Antibody Fv variants against an actinomycete acyl carrier protein

The surface covered by this antibody Fv is an acidic patch on an acyl carrier protein from Actinomycetes, formed mainly by one helix and the loop that follows it. All structures and binding changes described here are computed predictions, with none measured in the laboratory.

Target sequence: MRTEHTNVSDHTAALIEIWCEVLEEADLDETSDLFENGATSLDVLKIVARVYDVLGVDLRPREVFTHASPQSLLAYIETSHA

Starting Fv: VH: QVQLQESGPGLVKPSETLSLTCTVSGFSISVHSLHWVRQAPGKGLEWLGVIFGWGKTKYNTPFTSRLTISVDTSKNQFSLKLSSVTAADTAVYYCARFRNYDPGHWGQGTLVTVSS VL: EIVLTQSPDFQSVTPKEKVTITCRASQSVSKTLHWYQQKPDQSPKLLIKHATTLLSGIPSRFSGSGSGTDFTLTINSLEAEDAATYYCQQTKKFPLTFGQGTKLEIK

Structure prediction before any mutation:
């Protein structure tokens, strides 16, 4: 899963840590779907806020609903907010 | 290579504050969480808390009033402060990284003895 | 808080015998349970992650099984170097917790 470029690794790691902090789950990874892990609509709003605070990316809740794993959200961000 | 190293005074007087540092290398501390664990002599492992790269902490319930975990990204360091210590706080203290895909990275541990 | 209870607390074993250590969780941790070996004056060393995945460099005589609440660490032919204390750890939910430990000694 690891790339040689630290920025890609850092953003993936950041999203995983955001998932863990928001969901109160300690053992998530880049494939962990928010809703399979019990996320609520409120948790989606927390994700949006934390992604802005940590990565500087301003997402709409719909974008998090649609791309509900760290890996899929990062791919979306890199394609759409580049 | 992930490396974690604890440092700090080995002797602390009762009622004072225990203060430890974990120096890290091989990963970005701005986006990775760090955990503190302790082990009293002859006893089991006890999780103290975690700090996320953005500064948010979660503490184990018995320690919420006495424990402060912090990060200094400019020094690649994490810190632990435990106030109002007693002999029951005598332990080896470890910093550790527990990531799902790469769990189980521990420092070497540092013994702190609380004694008058 | 998820309590992990290991069994036995202590076991004295003959070399080459099979050893089984259990870890029972007070609520499901799925497969997010890990096994550590700790020798005196050393940090815990991860043996098995996610209940069943043996880490690189760990002898194949070690294996893990289980999911949910009941987990087992097995050493299929005990070697003298396996004398140590073994801990299970769950990383499913905060606070993270460890079993109380199982000390293995060689007869």
């Amino acid at each position: 899963m690891r790339t040689e470029h630290t920025n890609v690794s850092d953003h993936t790691a950041a999203l995983i840590e955001i998932w863990c902090e928001v969901l109160e789950e300690a053992d998530l990874d880049e494939t962990s779907d928010l809703f399979e892990n019990g996320a609520t609509s409120l948790d989606v709003l927390k994700i949006v806020a934390r992604v802005y605070d940590v990565l500087g990316v301003d997402l709409r809740p719909r974008e998090v609903f649609t791309h509900a794993s760290p890996q899929s959200l990062l791919a979306y961000i890199e394609t759409s907010h580049a | 290579q992930v490396q974690l190293q604890e440092s700090g005074p080995g002797l602390v007087k009762p009622s004072e504050t225990l203060s430890l540092t974990c120096t890290v290398s091989g990963f970005s501390i701005s986006v990775h969480s760090l955990h503190w664990v302790r082990q009293a002599p002859g006893k089991g492992l006890e999780w103290l808390g975690v700090i996320f790269g953005w500064g948010k902490t979660k503490y184990n319930t018995p320690f919420t009033s006495r424990l402060t975990i912090s990060v200094d990204t400019s020094k690649n360091q994490f810190s632990l402060k435990l106030s109002s210590v007693t002999a029951a706080d005598t332990a080896v203290y470890y910093c550790a990284r527990f990531r799902n895909y790469d769990p189980g990275h521990w420092g070497q541990g540092t013994l702190v003895t609380v004694s008058s | 808080e998820i309590v992990l209870t290991q069994s036995p607390d202590f076991q004295s074993v003959t070399p080459k015998e099979k050893v089984t250590i259990t870890c029972r969780a007070s609520q499901s941790v799925s497969k997010t349970l890990h096994w550590y070996q700790q020798k005196p004056d050393q940090s815990p060393k991860l043996l098995i992650k996610h209940a069943t995945t043996l880490l690189s460099g760990i002898p194949s005589r070690f294996s893990g099984s289980g999911s949910g609440t009941d987990f087992t660490l097995t050493i299929n032919s005990l070697e003298a170097e396996d004398a140590a204390t073994y801990y299970c750890q769950q990383t499913k939910k905060f606070p993270l917790t460890f079993g109380q430990g199982t000390k293995l000694e060689i007869k």

Antibody residues carry the prefix VH or VL and are numbered sequentially along each chain; residues without a prefix belong to the target. The starting Fv is the current lead until a variant improves on it, and each variant is built on and compared with the current lead.

1. VH K58N is predicted to be neutral. The CDR-H2 lysine lies against E21 and forms a salt bridge with E24, whereas the shorter asparagine only grazes E24. The salt bridge appears dispensable, although new hydrogen bonds from VL H50 to D27 and VL T91 to A26 may offset its loss. The substitution is not kept.

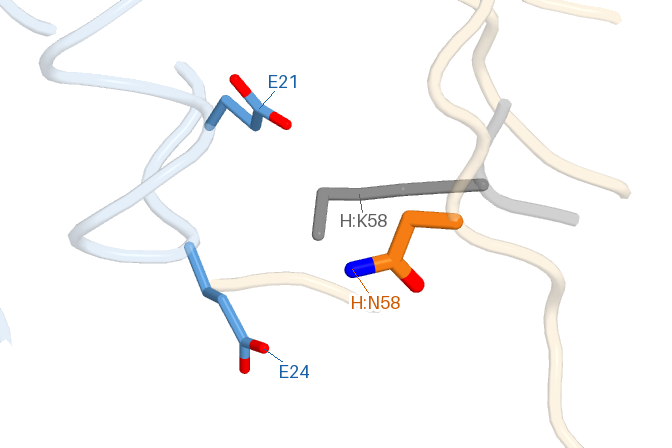
VH K58N beside E21 and E24, with the old side chain in gray, the new one in orange and target residues in blue. Only one of the repeated predictions is pictured each time, with dashes for its possible hydrogen bonds; a bond that most other predictions lack is treated as absent in the text.

2. For VL K92N, the prediction is strongly deleterious. The CDR-L3 lysine forms a salt bridge with E25 and a main-chain hydrogen bond with A26. The asparagine variant cannot be placed reliably on the target, so loss of the charge pair is a plausible but unconfirmed cause. Lysine stays.

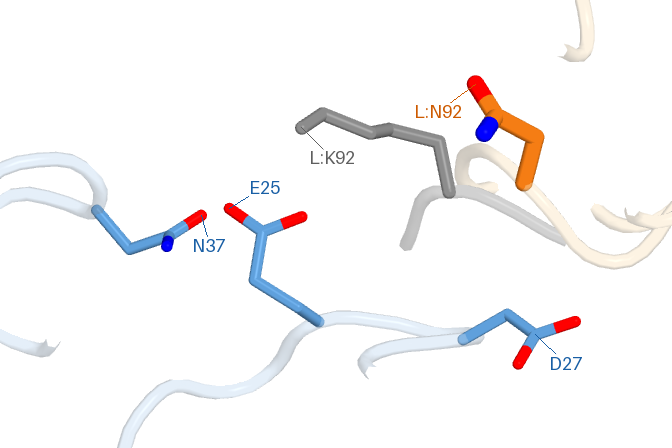
VL K92N with E25, D27 and N37.

3. VH S33N, in CDR-H1, is predicted to be highly deleterious and is discarded. Serine hydrogen-bonds to E17 through both its backbone and its hydroxyl. No dependable model of the complex emerges with asparagine, which may be too large for this close arrangement.

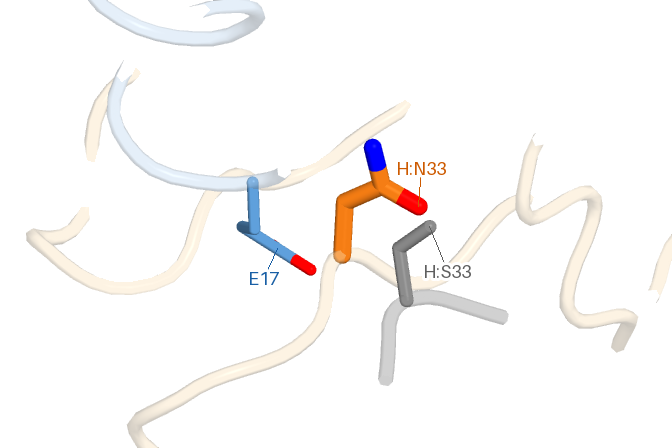
VH S33N next to E17.

4. Together, VH N100H and VL S30R are predicted to be beneficial. In CDR-H3, asparagine rests against D27 and L28; histidine keeps these contacts, reaches D29 and hydrogen-bonds to D27. In CDR-L1, serine has no consistent partner, while arginine brushes N37. VL H50 also gains a hydrogen bond to D27. Fuller engagement of D27 may explain the gain, but neither substitution can be credited alone. This variant becomes the current lead.

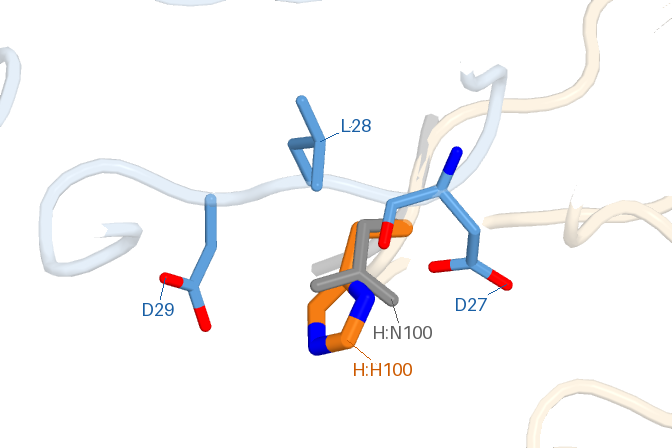
VH N100H with D27, L28 and D29.

5. A beneficial effect is predicted for VL T32S. The CDR-L1 threonine merely sits against D27, whereas serine also hydrogen-bonds to it, while VL T91 gives up some contact with the same aspartate. Removing the methyl group probably lets the hydroxyl turn toward the carboxylate. The substitution is carried forward.

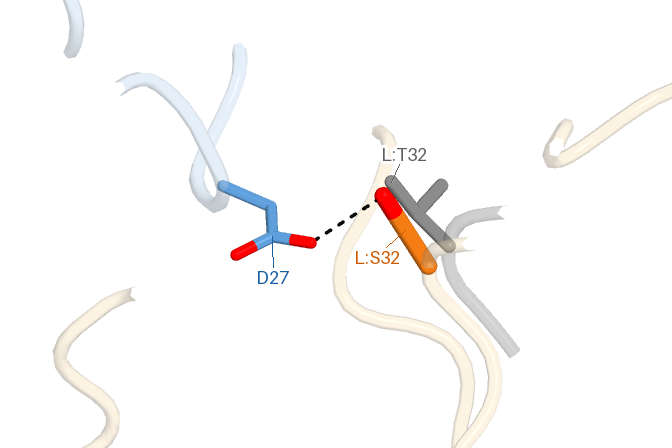
VL T32S beside D27.

6. VL K92R is expected to be neutral. Arginine preserves both the salt bridge to E25 and the main-chain bond to A26, and VL R30 gains a hydrogen bond to N37. Taken with variant 2, this suggests that the site needs a long, positively charged side chain and accepts either one. The current lead is unchanged.

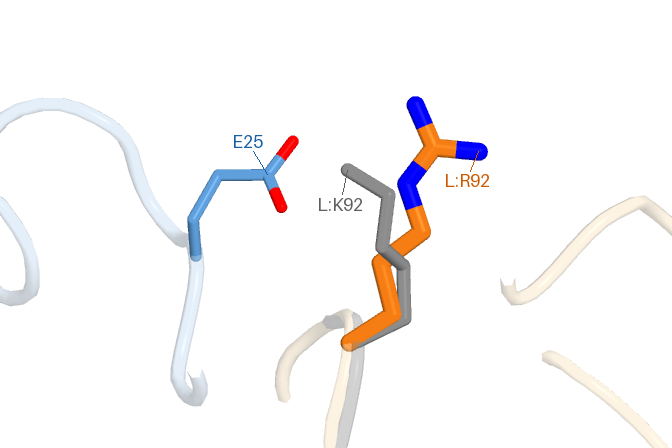
VL K92R next to E25.

7. VH K58F is predicted to be beneficial. Lysine's salt bridge to E24 and hydrogen bond to the E21 backbone give way to a ring lying against both glutamates. Elsewhere, VL R30 gains a hydrogen bond to N37 and VL K93 one to the L23 backbone, VH Y101 shifts its packing from E30 to I16, and VH V31 leaves D10. Since asparagine is neutral here in variant 1, the gain probably reflects the ring covering the glutamates' methylene groups more than the removal of charge. Phenylalanine joins the current lead.

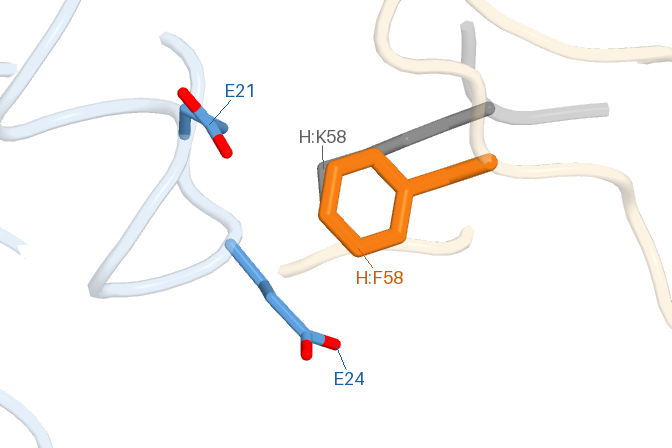
VH K58F with E21 and E24.

8. With VH H100K, the predicted effect is neutral. Lysine still lies along D27, L28 and D29, but replaces histidine's hydrogen bonds to both aspartates with a salt bridge to D29, and VH Y101 loses contact with I16. The exchange appears roughly even, and histidine is retained.

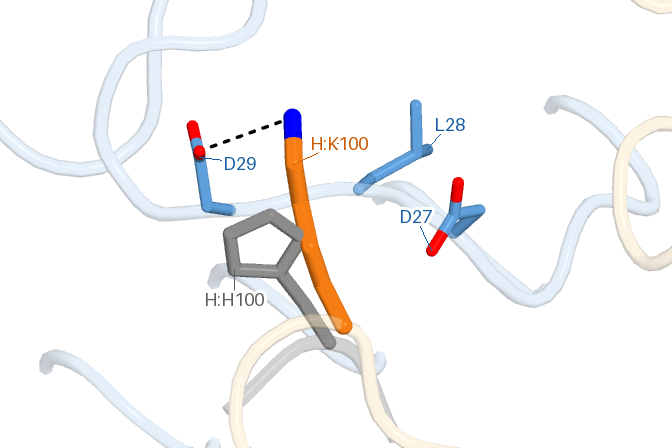
VH H100K alongside D27, L28 and D29.

9. VL F94W is predicted to be deleterious. The CDR-L3 phenylalanine covers E24, E25 and A26; tryptophan keeps the main-chain bond to E24 but touches E21 instead of A26. The backbone bond between VL T91 and D27 is lost, as is the bond from VL R30 to N37. The larger ring may push CDR-L3 out of alignment with the target loop, and it is not adopted.

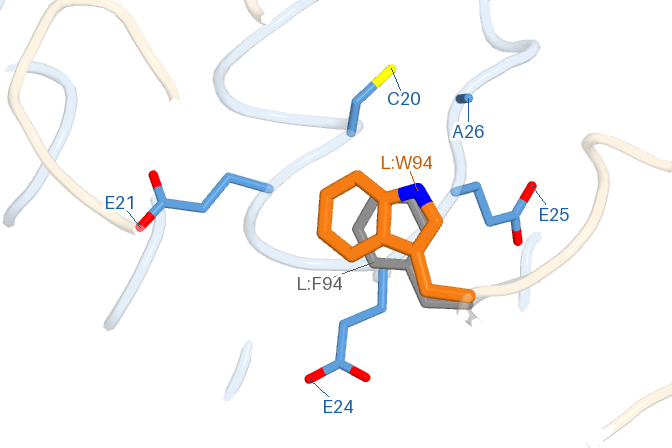
VL F94W among C20, E21, E24, E25 and A26.

10. The prediction for VH Y101N is neutral. The CDR-H3 tyrosine touches V8 and I16 and hydrogen-bonds to E30, while asparagine makes no lasting contact. The contacts do not explain why this loss costs so little. Tyrosine remains in the current lead.

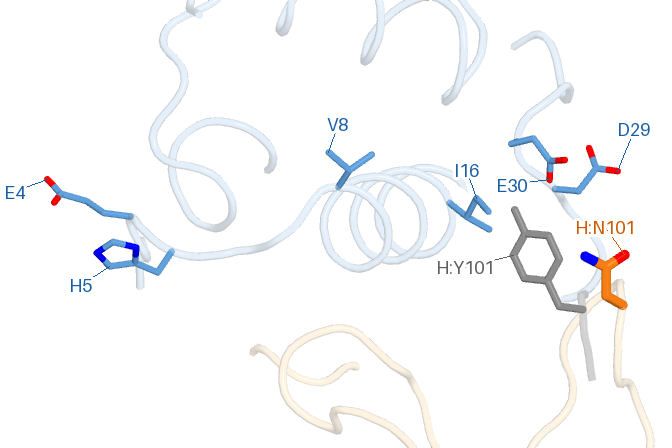
VH Y101N with nearby target residues, including V8, I16 and E30.

11. VH V31I combined with VL F94Y is predicted to be neutral. In CDR-H1, isoleucine adds D10 to valine's contact with A14. Tyrosine covers the same residues as phenylalanine but lacks the main-chain bond to E24. VL K92 gains a backbone bond to A26, while hydrogen bonds to L23, D29 and N37 disappear. The two effects could be small or could cancel, and neither substitution is kept.

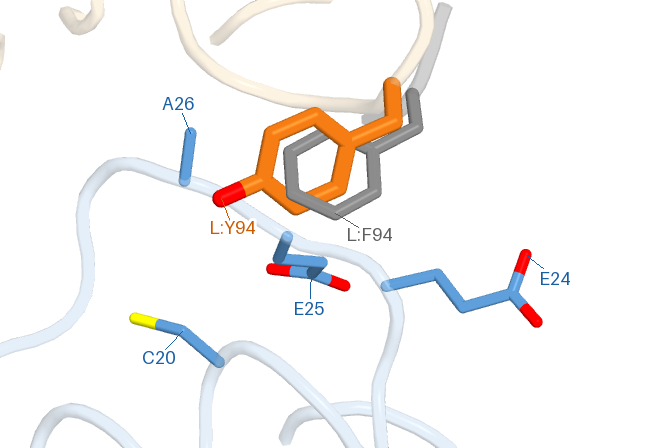
VL F94Y with C20, E24, E25 and A26.

12. VH R99N is computed to be neutral. Although this CDR-H3 arginine pairs with E17 in the starting Fv, in the current lead it only skims A26, as does asparagine. There seems to be little to lose at this position, though VH H100 drops its hydrogen bond to D29. Arginine stays.

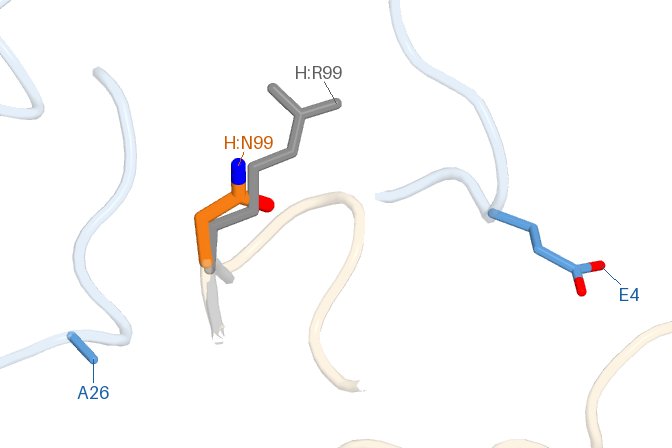
VH R99N with E4 and A26.

13. For VL L96F, a strongly deleterious effect is predicted. Both side chains contact A26, but with phenylalanine VH H100 loses its hydrogen bonds to D27 and D29, and VH Y101 leaves I16. The bulkier CDR-L3 residue may disturb neighbouring CDR-H3, and new contacts, including a salt bridge from VL R30 to D27, apparently do not compensate. Leucine is retained.

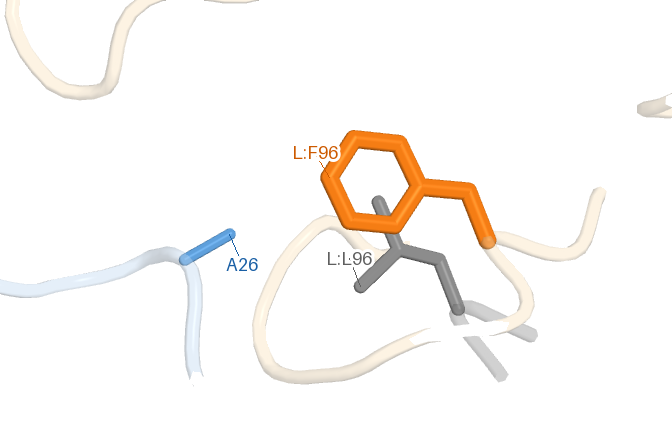
VL L96F beside A26.

14. On its own, VH V31I is predicted to be neutral and is not carried forward. Isoleucine again reaches D10 as well as A14, but an extra nonpolar contact with an aspartate probably offers little. This suggests that VL F94Y is also close to neutral in variant 11.

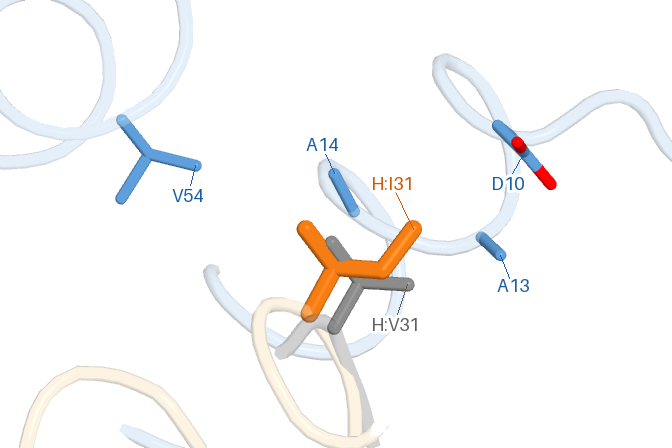
VH V31I with D10, A13, A14 and V54.

15. A neutral outcome is predicted for VH H100R. Arginine spans the same residues as histidine, forming salt bridges with D27 and D29 and a hydrogen bond to the D27 backbone. As with lysine, a full positive charge seems to add nothing clear over histidine's hydrogen bonds. The current lead stands.

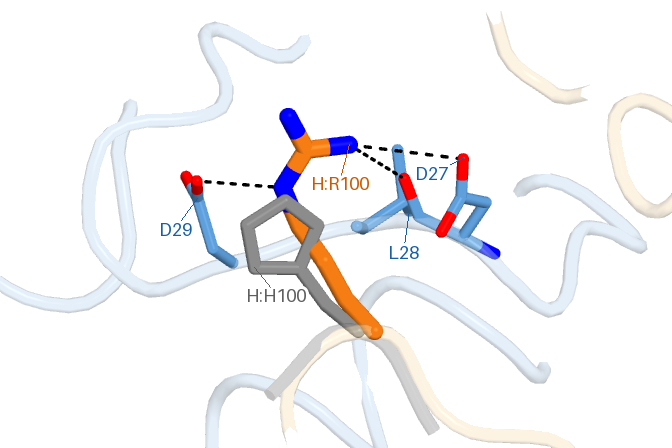
VH H100R against D27, L28 and D29.

The best design overall is variant 7, which carries VH K58F, VH N100H, VL S30R and VL T32S. Together these substitutions are predicted to be strongly beneficial relative to the starting Fv, and the interface is modelled with confidence.

Final Fv: VH: QVQLQESGPGLVKPSETLSLTCTVSGFSISVHSLHWVRQAPGKGLEWLGVIFGWGKTFYNTPFTSRLTISVDTSKNQFSLKLSSVTAADTAVYYCARFRHYDPGHWGQGTLVTVSS VL: EIVLTQSPDFQSVTPKEKVTITCRASQSVRKSLHWYQQKPDQSPKLLIKHATTLLSGIPSRFSGSGSGTDFTLTINSLEAEDAATYYCQQTKKFPLTFGQGTKLEIK

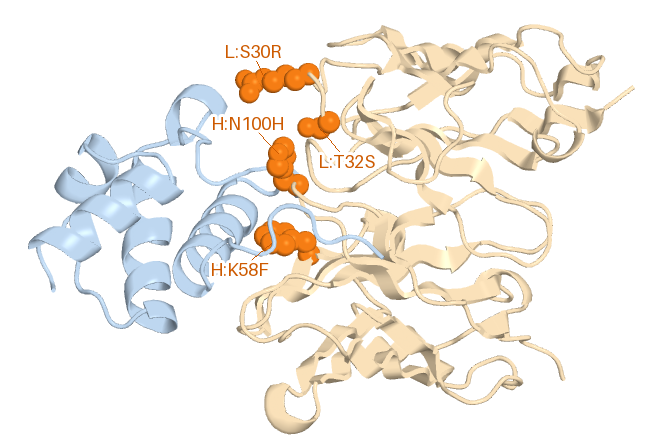
The whole final complex, with the target in pale blue, the Fv in pale orange and side chains that differ from the start as orange spheres.

On the target helix, the predictions favor a small hydroxyl at VH 33 facing E17, and phenylalanine at VH 58, which joins VH F52 and VH W54 around E21. On the loop, they favor lysine or arginine at VL 92 opposite E25, serine at VL 32 beside D27, and histidine, lysine or arginine at VH 100 along D27 to D29, each assessed with VL R30 present. CDR-L3 pairs with the loop's backbone and is best left with phenylalanine, or possibly tyrosine, at VL 94 and leucine at VL 96. The predictions disfavor asparagine at VH 33 or VL 92, and the added bulk of tryptophan at VL 94 or phenylalanine at VL 96. Acidic as this surface is, they tend to reward close fit and well-placed hydrogen bonds over additional salt bridges.